# Design review: an antibody Fv against Aeropyrum Pcc1

The target is the transcription factor Pcc1 from Aeropyrum.

Target sequence: MSYRARLRLCLGTDSEAIYRSLEAEARQRGPSKGVVKLGMDDGCVVLHIRARDLAGLRAITNSFLLLIHASLAAISGSATRGEERGLKDKSPH

Starting Fv, numbered sequentially along each chain: VH: QVQLVQSGAEVKKPGASVKVSCKASGYDITDSYIHWVRQAPGQGLEYMGWIFPYDGYTNYAQKFQGRVTMTRDTSISTVYMEVRRLRSDDTAVYYCATSRNFKAVWGQGTLVTVSS VL: DIVMTQSPSSLSASVGDRVTITCRASQNVYNVLHWYQHEPGKAPKLLIYAASNLAGGVTSRFSGSGSGTDFTLTISTLQPEDFATYYCLQGLSSLRTFGGGTKVDIK

Backbone model:
Amino acid sequence: MSYRARLRLCLGTDSEAIYRSLEAEARQRGPSKGVVKLGMDDGCVVLHIRARDLAGLRAITNSFLLLIHASLAAISGSATRGEERGLKDKSPH
Amino acid sequence: QVQLVQSGAEVKKPGASVKVSCKASGYDITDSYIHWVRQAPGQGLEYMGWIFPYDGYTNYAQKFQGRVTMTRDTSISTVYMEVRRLRSDDTAVYYCATSRNFKAVWGQGTLVTVSS
Amino acid sequence: DIVMTQSPSSLSASVGDRVTITCRASQNVYNVLHWYQHEPGKAPKLLIYAASNLAGGVTSRFSGSGSGTDFTLTISTLQPEDFATYYCLQGLSSLRTFGGGTKVDIK
């Protein structure tokens, strides 16, 4: 049984910068424990995650959420912008 | 530059099927969703569904469940949209579209005419 | 599906008029709401993305506002080239949905 998650993050104008940060990280990772494929969908970043077990799915998902958080913090400090929030995560399965 | 080029106009009889192609260039087709939208004469834009060419995963609007199939061939950077059991009210211009970096790119449209 | 209710369905206005078009979503779509201009025989053209951001190459006569469920497209000074049909589009759900459209006729 494979576990899948599809995460859709609608970050407005920050979505492109976040996509590029995650793409660079996804390129550096090997697919040994799971696969992450990024997509763009009209201002939303979509992460397609597959893992062999639930623990693996959770670990990969948390890793990318931390990268998103760090990337948003860097953009806010650099651009002196207001905060953006209201992002929706999908449940595993 | 990103570009979507669709197959040419088609005339079909009721009950037949039509398969429209959408060929992408200027980007990796596996990085973005391809959406399909149609407009019947005198009507508004109607969303049909999407395909993610990386894994071929699809999701169809409820009206089209069971009649529409979207597929891809990533080796030629192409997606396909097929409508089965055509009716006269399926006469429309069919568009493929993708959006990257807040830039919406649309195919030129494909007129499908369903008449006896 | 998220239902998008657009009003009015049509309107007539003179060149120079301020035109306002509204769109209501059946559930919260945050700011993930886009506006398109469409002329028959041509592909739709993106005007406004994420509720209020002007798309590249689009004249500043167009503006968008709103969040949540209620959204507005405004044309500040209607020009002859603005004769078209306008659609809102929610992009929050992966299954996008269009509003019914607003046809703008110039008197």

All structures and outcomes here are computed predictions, not measurements, and real binding may differ.

## Trial 1

Heavy-chain Y54->E and S99->Y are combined with light-chain R96->K, and computed binding goes down. Heavy-chain E54 adds a salt bridge to target R50, and light-chain K96 keeps the bridges to target D41 and D42 but sits near the like-charged target R8. Heavy-chain Y99 trades serine's hydrogen bond to target D42 for broader packing, while heavy-chain D31 loses its backbone bond to target M40. The lost hydrogen bonds may outweigh the gains. The starting design remains the parent.

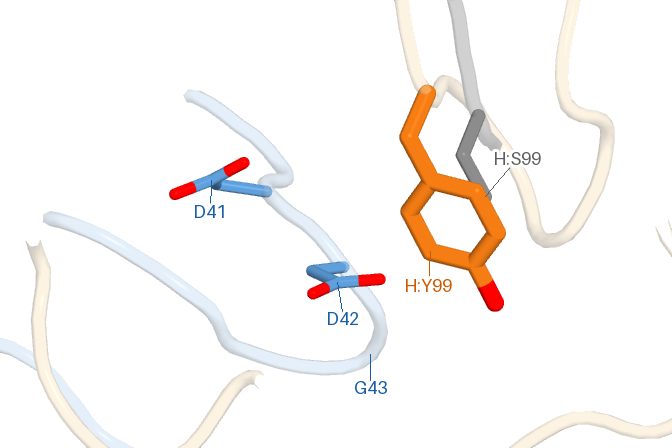
Heavy-chain S99->Y beside target D41, D42 and G43, with the old side chain gray, the new one orange and target residues blue. Here and below, any dashes link polar atoms that lie close in one sampled model; the discussion ignores those that don't recur across predictions.

## Trial 2

Light-chain G91->I, S93->G and S94->E, all in CDR-L3, have a positive predicted effect. I91 keeps its backbone hydrogen bond to target R8 and adds a side chain that rests against target D42. G93 forms a backbone bond to target R8, and E94 exchanges packing on that arginine for a salt bridge with target R6. An acid plausibly suits this basic strand, though the gain belongs to the edits as a group. All three are carried forward.

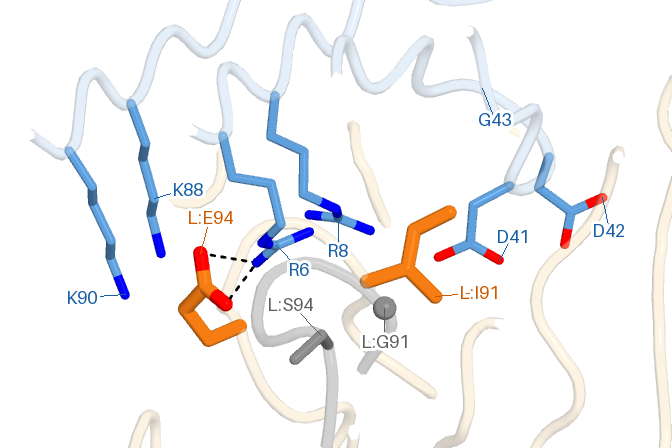
Light-chain G91->I and S94->E, with target residues including R6, R8 and D42.

## Trial 3

Light-chain V32->T in CDR-L1 leaves computed binding about level. Valine lies against target C10, whereas the similarly sized but more polar threonine only grazes it. Elsewhere, heavy-chain Y57 meets target R4, and light-chain R96 approaches the positive charge of target R8. These changes appear minor or offsetting, and the parent keeps valine.

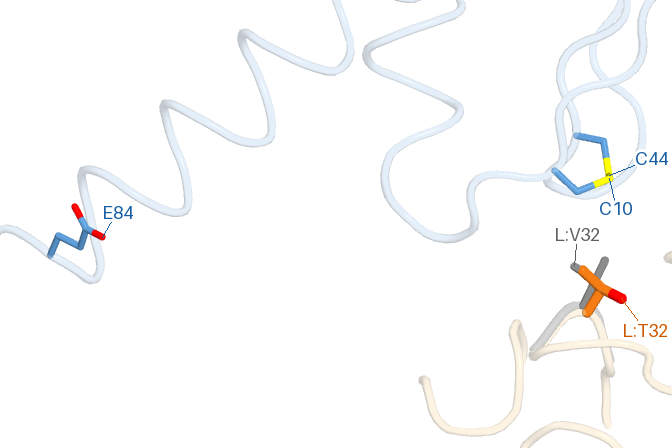
Light-chain V32->T with target C10, C44 and E84.

## Trial 4

Heavy-chain D31->L and Y54->Q are predicted to stabilize the complex. In CDR-H1, leucine gives up a salt bridge with target K37 but removes a negative charge near target E23, and the backbone bond to target M40 survives. In CDR-H2, glutamine still lies against target K37 and adds a hydrogen bond to the backbone of target L38.

The pose shifts. Heavy-chain W50 moves from target R6 to H48, heavy-chain D55 bonds to that histidine, and heavy-chain Y57 takes over the packing on the arginine. Heavy-chain T30 and Y33 lose hydrogen bonds to target K37 and R6, respectively. The benefit could come from either edit or from the rearrangement, and both edits enter the parent.

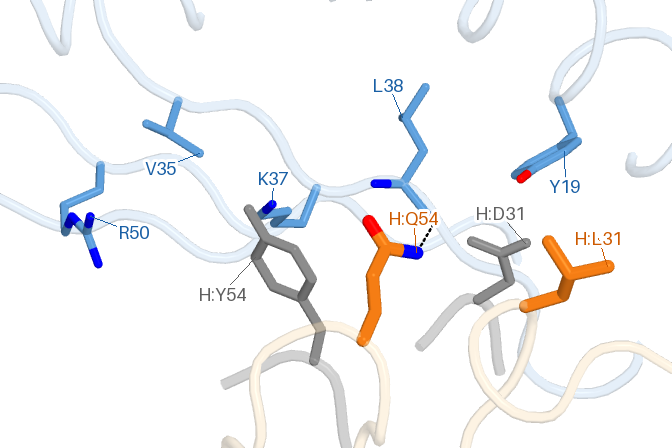
Heavy-chain D31->L and Y54->Q, with target residues including Y19, K37 and L38.

## Trial 5

With heavy-chain Y33->N and light-chain E94->D, computed binding goes down sharply. Heavy-chain Y33 in CDR-H1 spans target D41, V46 and H48 and hydrogen bonds to target H48 and the M40 backbone. The much smaller asparagine engages only target D41. Since light-chain D94 preserves the salt bridge to target R6, the missing ring is the likelier cause. Neither edit is kept.

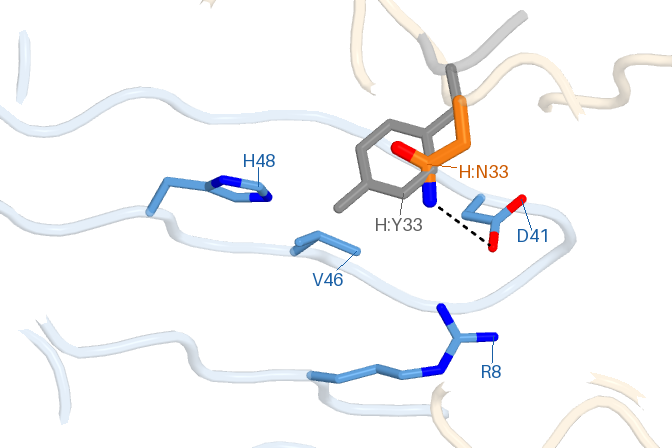
Heavy-chain Y33->N among target R8, D41, V46 and H48.

## Trial 6

Heavy-chain D55->E and F102->L have a strongly negative predicted effect. The longer acid at 55 leaves target H48 for a salt bridge with target K37. In CDR-H3, leucine covers target G12 and G43 but no longer T13. The pose moves, separating heavy-chain W50 from target H48 and heavy-chain Y57 from target R6. The new charge pair apparently cannot make up for these losses, and the parent stands.

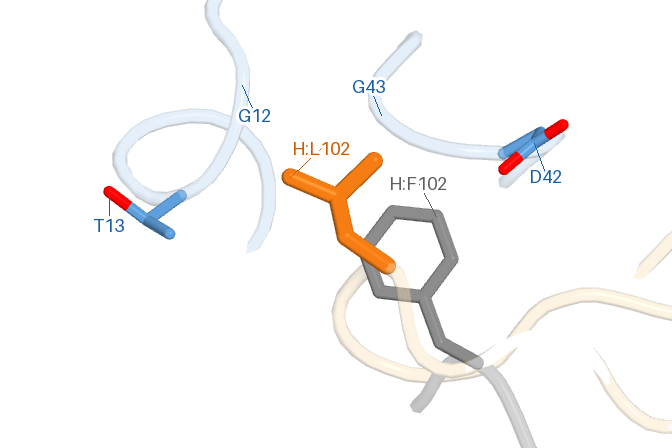
Heavy-chain F102->L beside target G12, T13, D42 and G43.

## Trial 7

Heavy-chain L31->Y and light-chain Y30->G are roughly neutral in the prediction. Heavy-chain Y31 retains the backbone bond to target M40, packs against target Y19 and M40, and hydrogen bonds to target E16. Light-chain position 30 has no lasting contact in either form. The contacts do not explain why the added interactions bring no gain. The parent is unchanged.

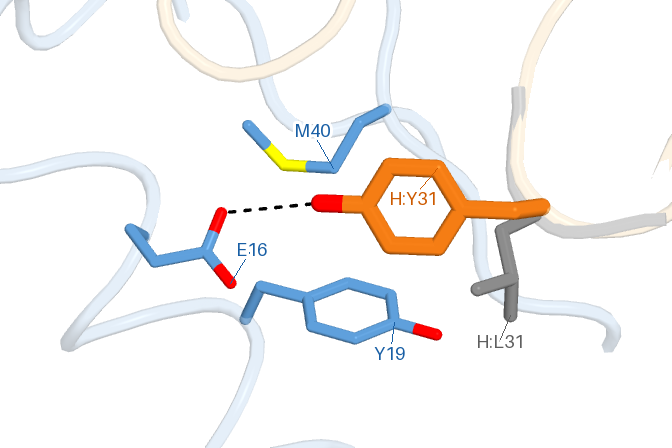
Heavy-chain L31->Y with target E16, Y19 and M40.

## Trial 8

Heavy-chain F52->L and N101->G, together with light-chain R96->L, are predicted to destabilize the complex greatly. In the parent, heavy-chain F52 covers target K37, L38, G39 and H48, light-chain R96 pairs with target D41 and D42, and heavy-chain N101 only brushes target E16. The variant cannot be placed reliably, so its contacts are unknown. Removing both a flat ring and a countercharge for the acidic loop is a plausible cause. The edits are dropped.

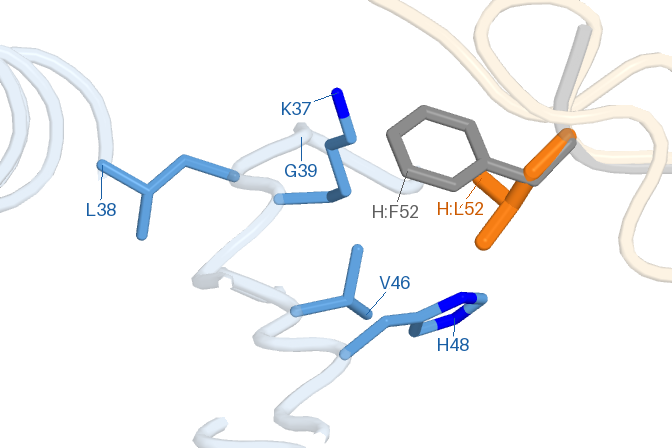
Heavy-chain F52->L, laid onto the parent's pose, with target K37, L38, G39, V46 and H48.

## Trial 9

Heavy-chain Q54->H alone sends computed binding far down. Histidine still touches target K37 but lacks glutamine's bond to the target L38 backbone. The pose shifts, and target H48 loses packing from heavy-chain Y33 and W50 as well as its bond to heavy-chain D55. New contacts at target E16 and T13 do not compensate. This isolated edit suggests that the flexible amide helps set the pose for its neighbours. Glutamine stays.

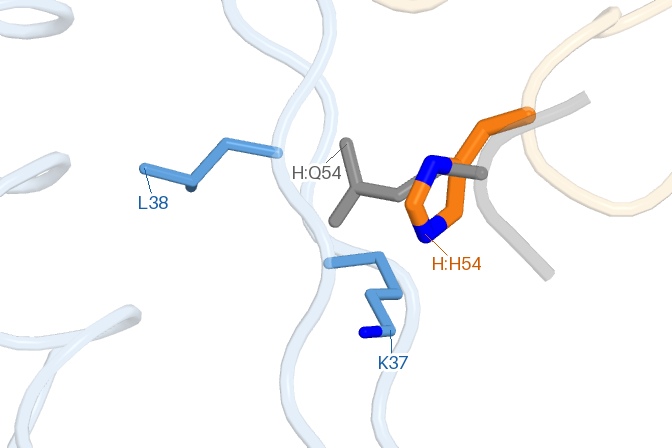
Heavy-chain Q54->H next to target K37 and L38.

## Trial 10

For heavy-chain F52->L, Y57->N and F102->H, the predicted effect is large and negative. The parent's rings lie on different patches: F52 on the target K37 to G39 strand, Y57 on target R6 and H48, and F102 on target G12, T13 and G43. No dependable pose emerges for the variant. Smaller or more polar replacements probably supply too little packing surface, though their shares cannot be separated. The parent is retained.

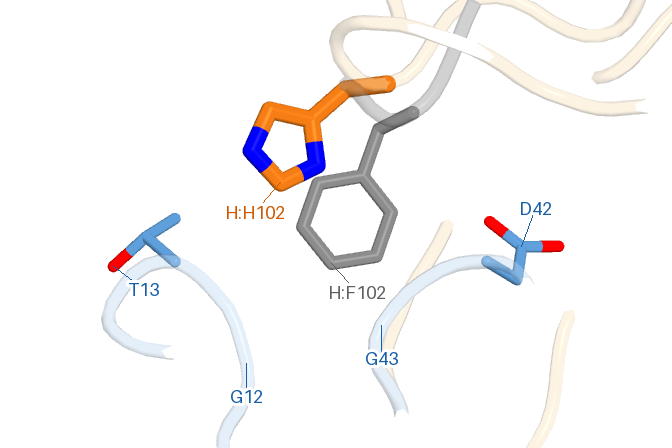
Heavy-chain F102->H, superposed on the parent's pose, with target G12, T13, D42 and G43.

## Trial 11

Heavy-chain Y33->F and H35->N, both in CDR-H1, bring computed binding down steeply. In the parent, Y33 hydrogen bonds to target H48 and H35 to target D41. Phenylalanine lacks the hydroxyl and asparagine has a shorter reach, so both bonds may be lost, but the variant's placement is too uncertain to confirm this. Neither edit goes forward.

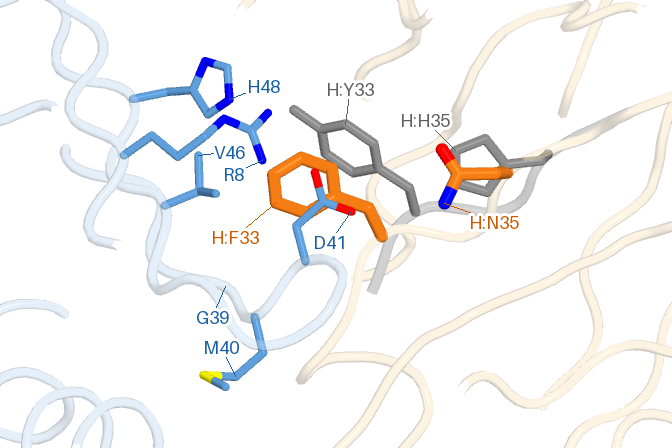
Heavy-chain Y33->F and H35->N, with target residues including M40, D41, V46 and H48.

## Trial 12

Light-chain G93->A is predicted to stabilize the complex. Both residues make only glancing contact with target R8, and the changes appear elsewhere. Heavy-chain S99 and N101 gain backbone-to-backbone bonds with target D42, and heavy-chain R100 settles against target M40, while light-chain R96 loses its salt bridge to target D42. Alanine restricts the backbone more than glycine, so it may act indirectly, shaping CDR-L3 and the adjacent CDR-H3. The edit joins the parent.

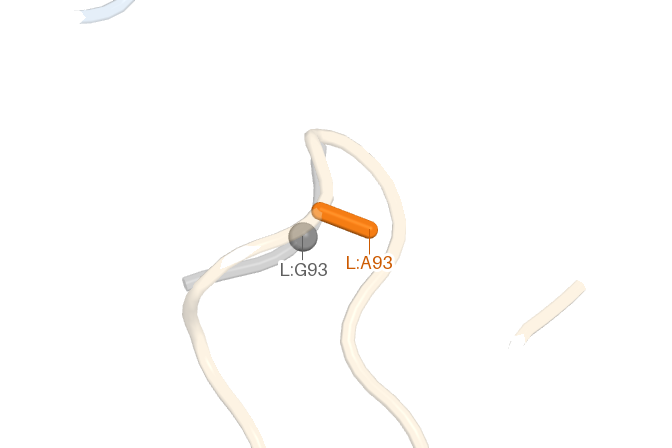
Light-chain G93->A, with no target residue near enough to be drawn.

## Trial 13

Heavy-chain S32->M with light-chain L92->F has a negative predicted effect. Methionine packs against target M40, which serine hardly reaches, and phenylalanine keeps the backbone bond to target R8. However, target D42 loses its backbone bond to heavy-chain N101 and its packing against light-chain H34. The extra bulk may disturb the fit around this loop, and both edits are set aside.

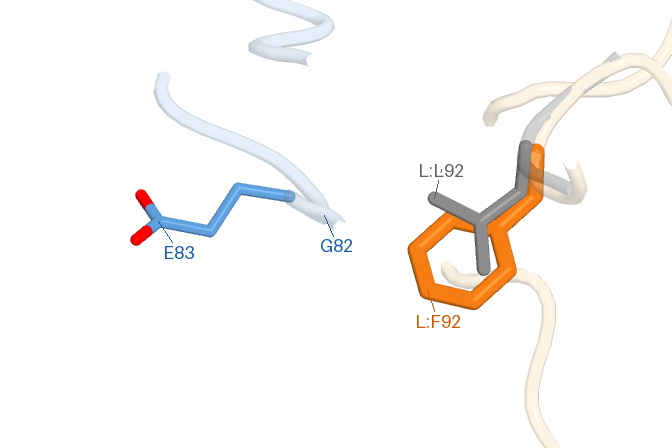
Light-chain L92->F, with the parent laid onto the new pose, near target G82 and E83.

## Trial 14

After heavy-chain F52->Y, Y57->F and S99->R, computed binding goes down by a wide margin. The edits add a hydroxyl to the ring over target G39, remove one from the residue bonded to target R6, and put a long side chain where serine fits closely against target D42. Arginine's charge complements that acid, but its size may crowd the loop. With no trustworthy pose for the variant, the cause stays open. The parent stands.

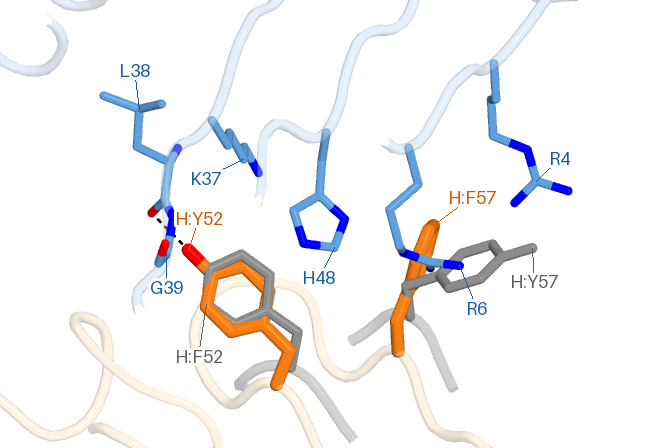
Heavy-chain F52->Y and Y57->F with target R4, R6, K37, L38, G39 and H48.

## Trial 15

Heavy-chain L31->F, S32->T and D55->E are predicted to destabilize the complex severely. F31 gains packing on target Y19, and T32 bonds to the target M40 backbone. E55 again leaves target H48 for K37. Heavy-chain Y33 and W50 also stop packing on that histidine, and Y33 loses its backbone bond to target M40. As in trial 6, disruption around target H48 is a likely cost, although neither trial isolates the glutamate. No edit is kept.

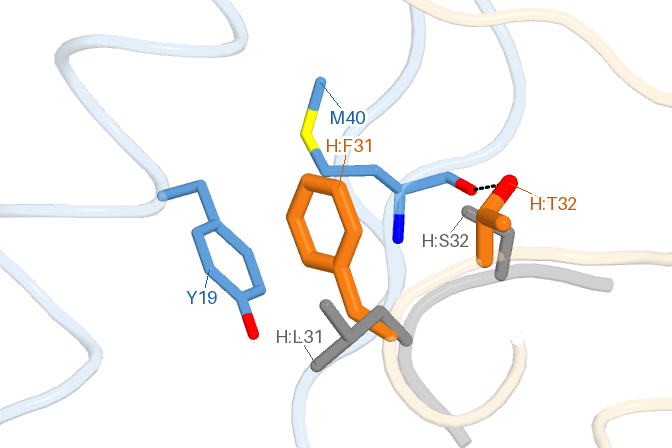
Heavy-chain L31->F and S32->T beside target Y19 and M40.

## Trial 16

Heavy-chain F52->Y and R100->Q, with light-chain N31->K, have a strongly negative predicted effect. Heavy-chain Y52 touches target H48 but loses the K37 to G39 strand. Heavy-chain Q100 gives up arginine's salt bridge to target E16 and packing on target M40, while light-chain K31 newly reaches target E84. The pose shifts, and heavy-chain Q54 and D55 lose their bonds to target L38 and H48. The new contact seems a poor exchange for these, and the parent remains.

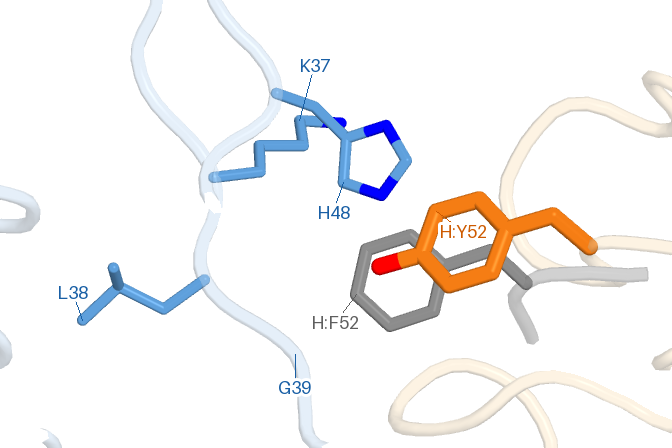
Heavy-chain F52->Y with target K37, L38, G39 and H48.

## Trial 17

Heavy-chain Y33->F and light-chain Y49->F take computed binding far down. Heavy-chain F33 still packs on target D41, V46 and H48, but the hydrogen bonds to target H48 and M40 disappear. Heavy-chain Y57 also leaves target R6, and heavy-chain S99 loses its backbone bond to target D42. Light-chain framework position 49 has no persistent contact either way. That points to the heavy-chain hydroxyl, though an indirect framework effect is possible. The edits are not adopted.

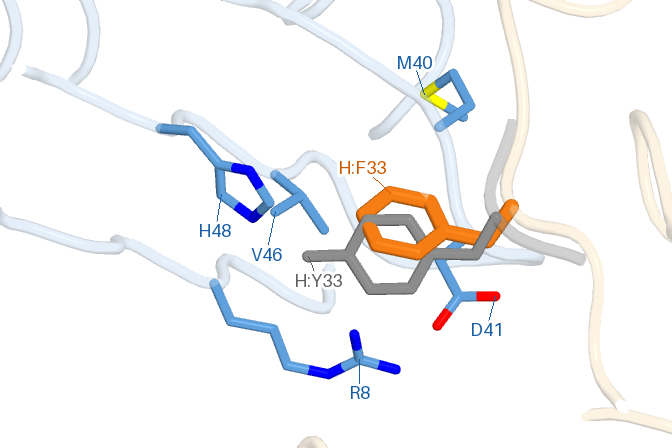
Heavy-chain Y33->F among target R8, M40, D41, V46 and H48.

## The resulting design

The best design is the one from trial 12, carrying heavy-chain D31->L and Y54->Q and light-chain G91->I, S93->A (by way of glycine) and S94->E. Its predicted binding is far better than the starting design's, and its interface is modelled with confidence.

Final sequence: VH: QVQLVQSGAEVKKPGASVKVSCKASGYDITLSYIHWVRQAPGQGLEYMGWIFPQDGYTNYAQKFQGRVTMTRDTSISTVYMEVRRLRSDDTAVYYCATSRNFKAVWGQGTLVTVSS VL: DIVMTQSPSSLSASVGDRVTITCRASQNVYNVLHWYQHEPGKAPKLLIYAASNLAGGVTSRFSGSGSGTDFTLTISTLQPEDFATYYCLQILAELRTFGGGTKVDIK

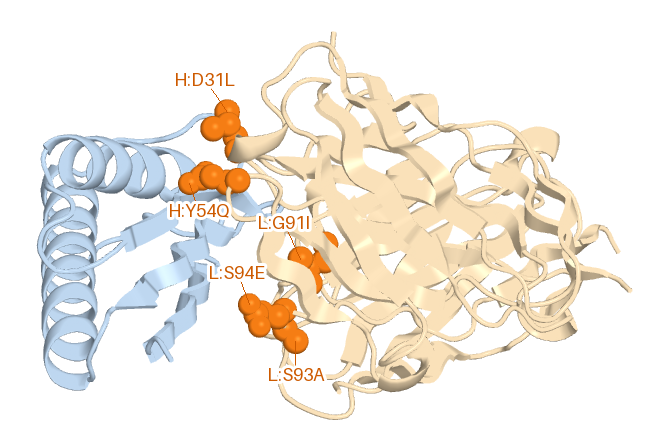
The whole final complex, with the target pale blue, the binder pale orange and side chains that differ from the start as orange spheres.

## What this target wants from a binder

The predictions favor aromatic packing and well-placed hydrogen bonds on the target's strands. Heavy-chain Y33, W50, F52 and Y57 surround target H48, with tyrosine at 33 and the short acid D55 bonding to it. Heavy-chain position 54 is best served, among the residues tried, by glutamine reaching the target L38 backbone.

At target D41 and D42, the predictions favor hydrogen bond donors and a positive charge: heavy-chain H35, a small serine at heavy-chain 99, the CDR-H3 backbone, and light-chain H34 and R96. Nearby, heavy-chain R100 pairs with target E16, and heavy-chain F102 covers the glycines of the target's loops. In light-chain CDR-L3, the favored combination is isoleucine at 91, backbone bonds to target R8, alanine over glycine at 93, and an acid at 94 facing target R6.

The predictions argue against histidine at heavy-chain 54. They also disfavor replacing the heavy-chain rings at 33, 52, 57 and 102, lengthening heavy-chain D55 or enlarging heavy-chain S99, although that evidence comes from combined edits. Heavy-chain 31 and light-chain 30 and 32 appear more tolerant. Extra contacts at the edges do not raise computed binding in these trials when the arrangement around target H48 or D42 is disrupted.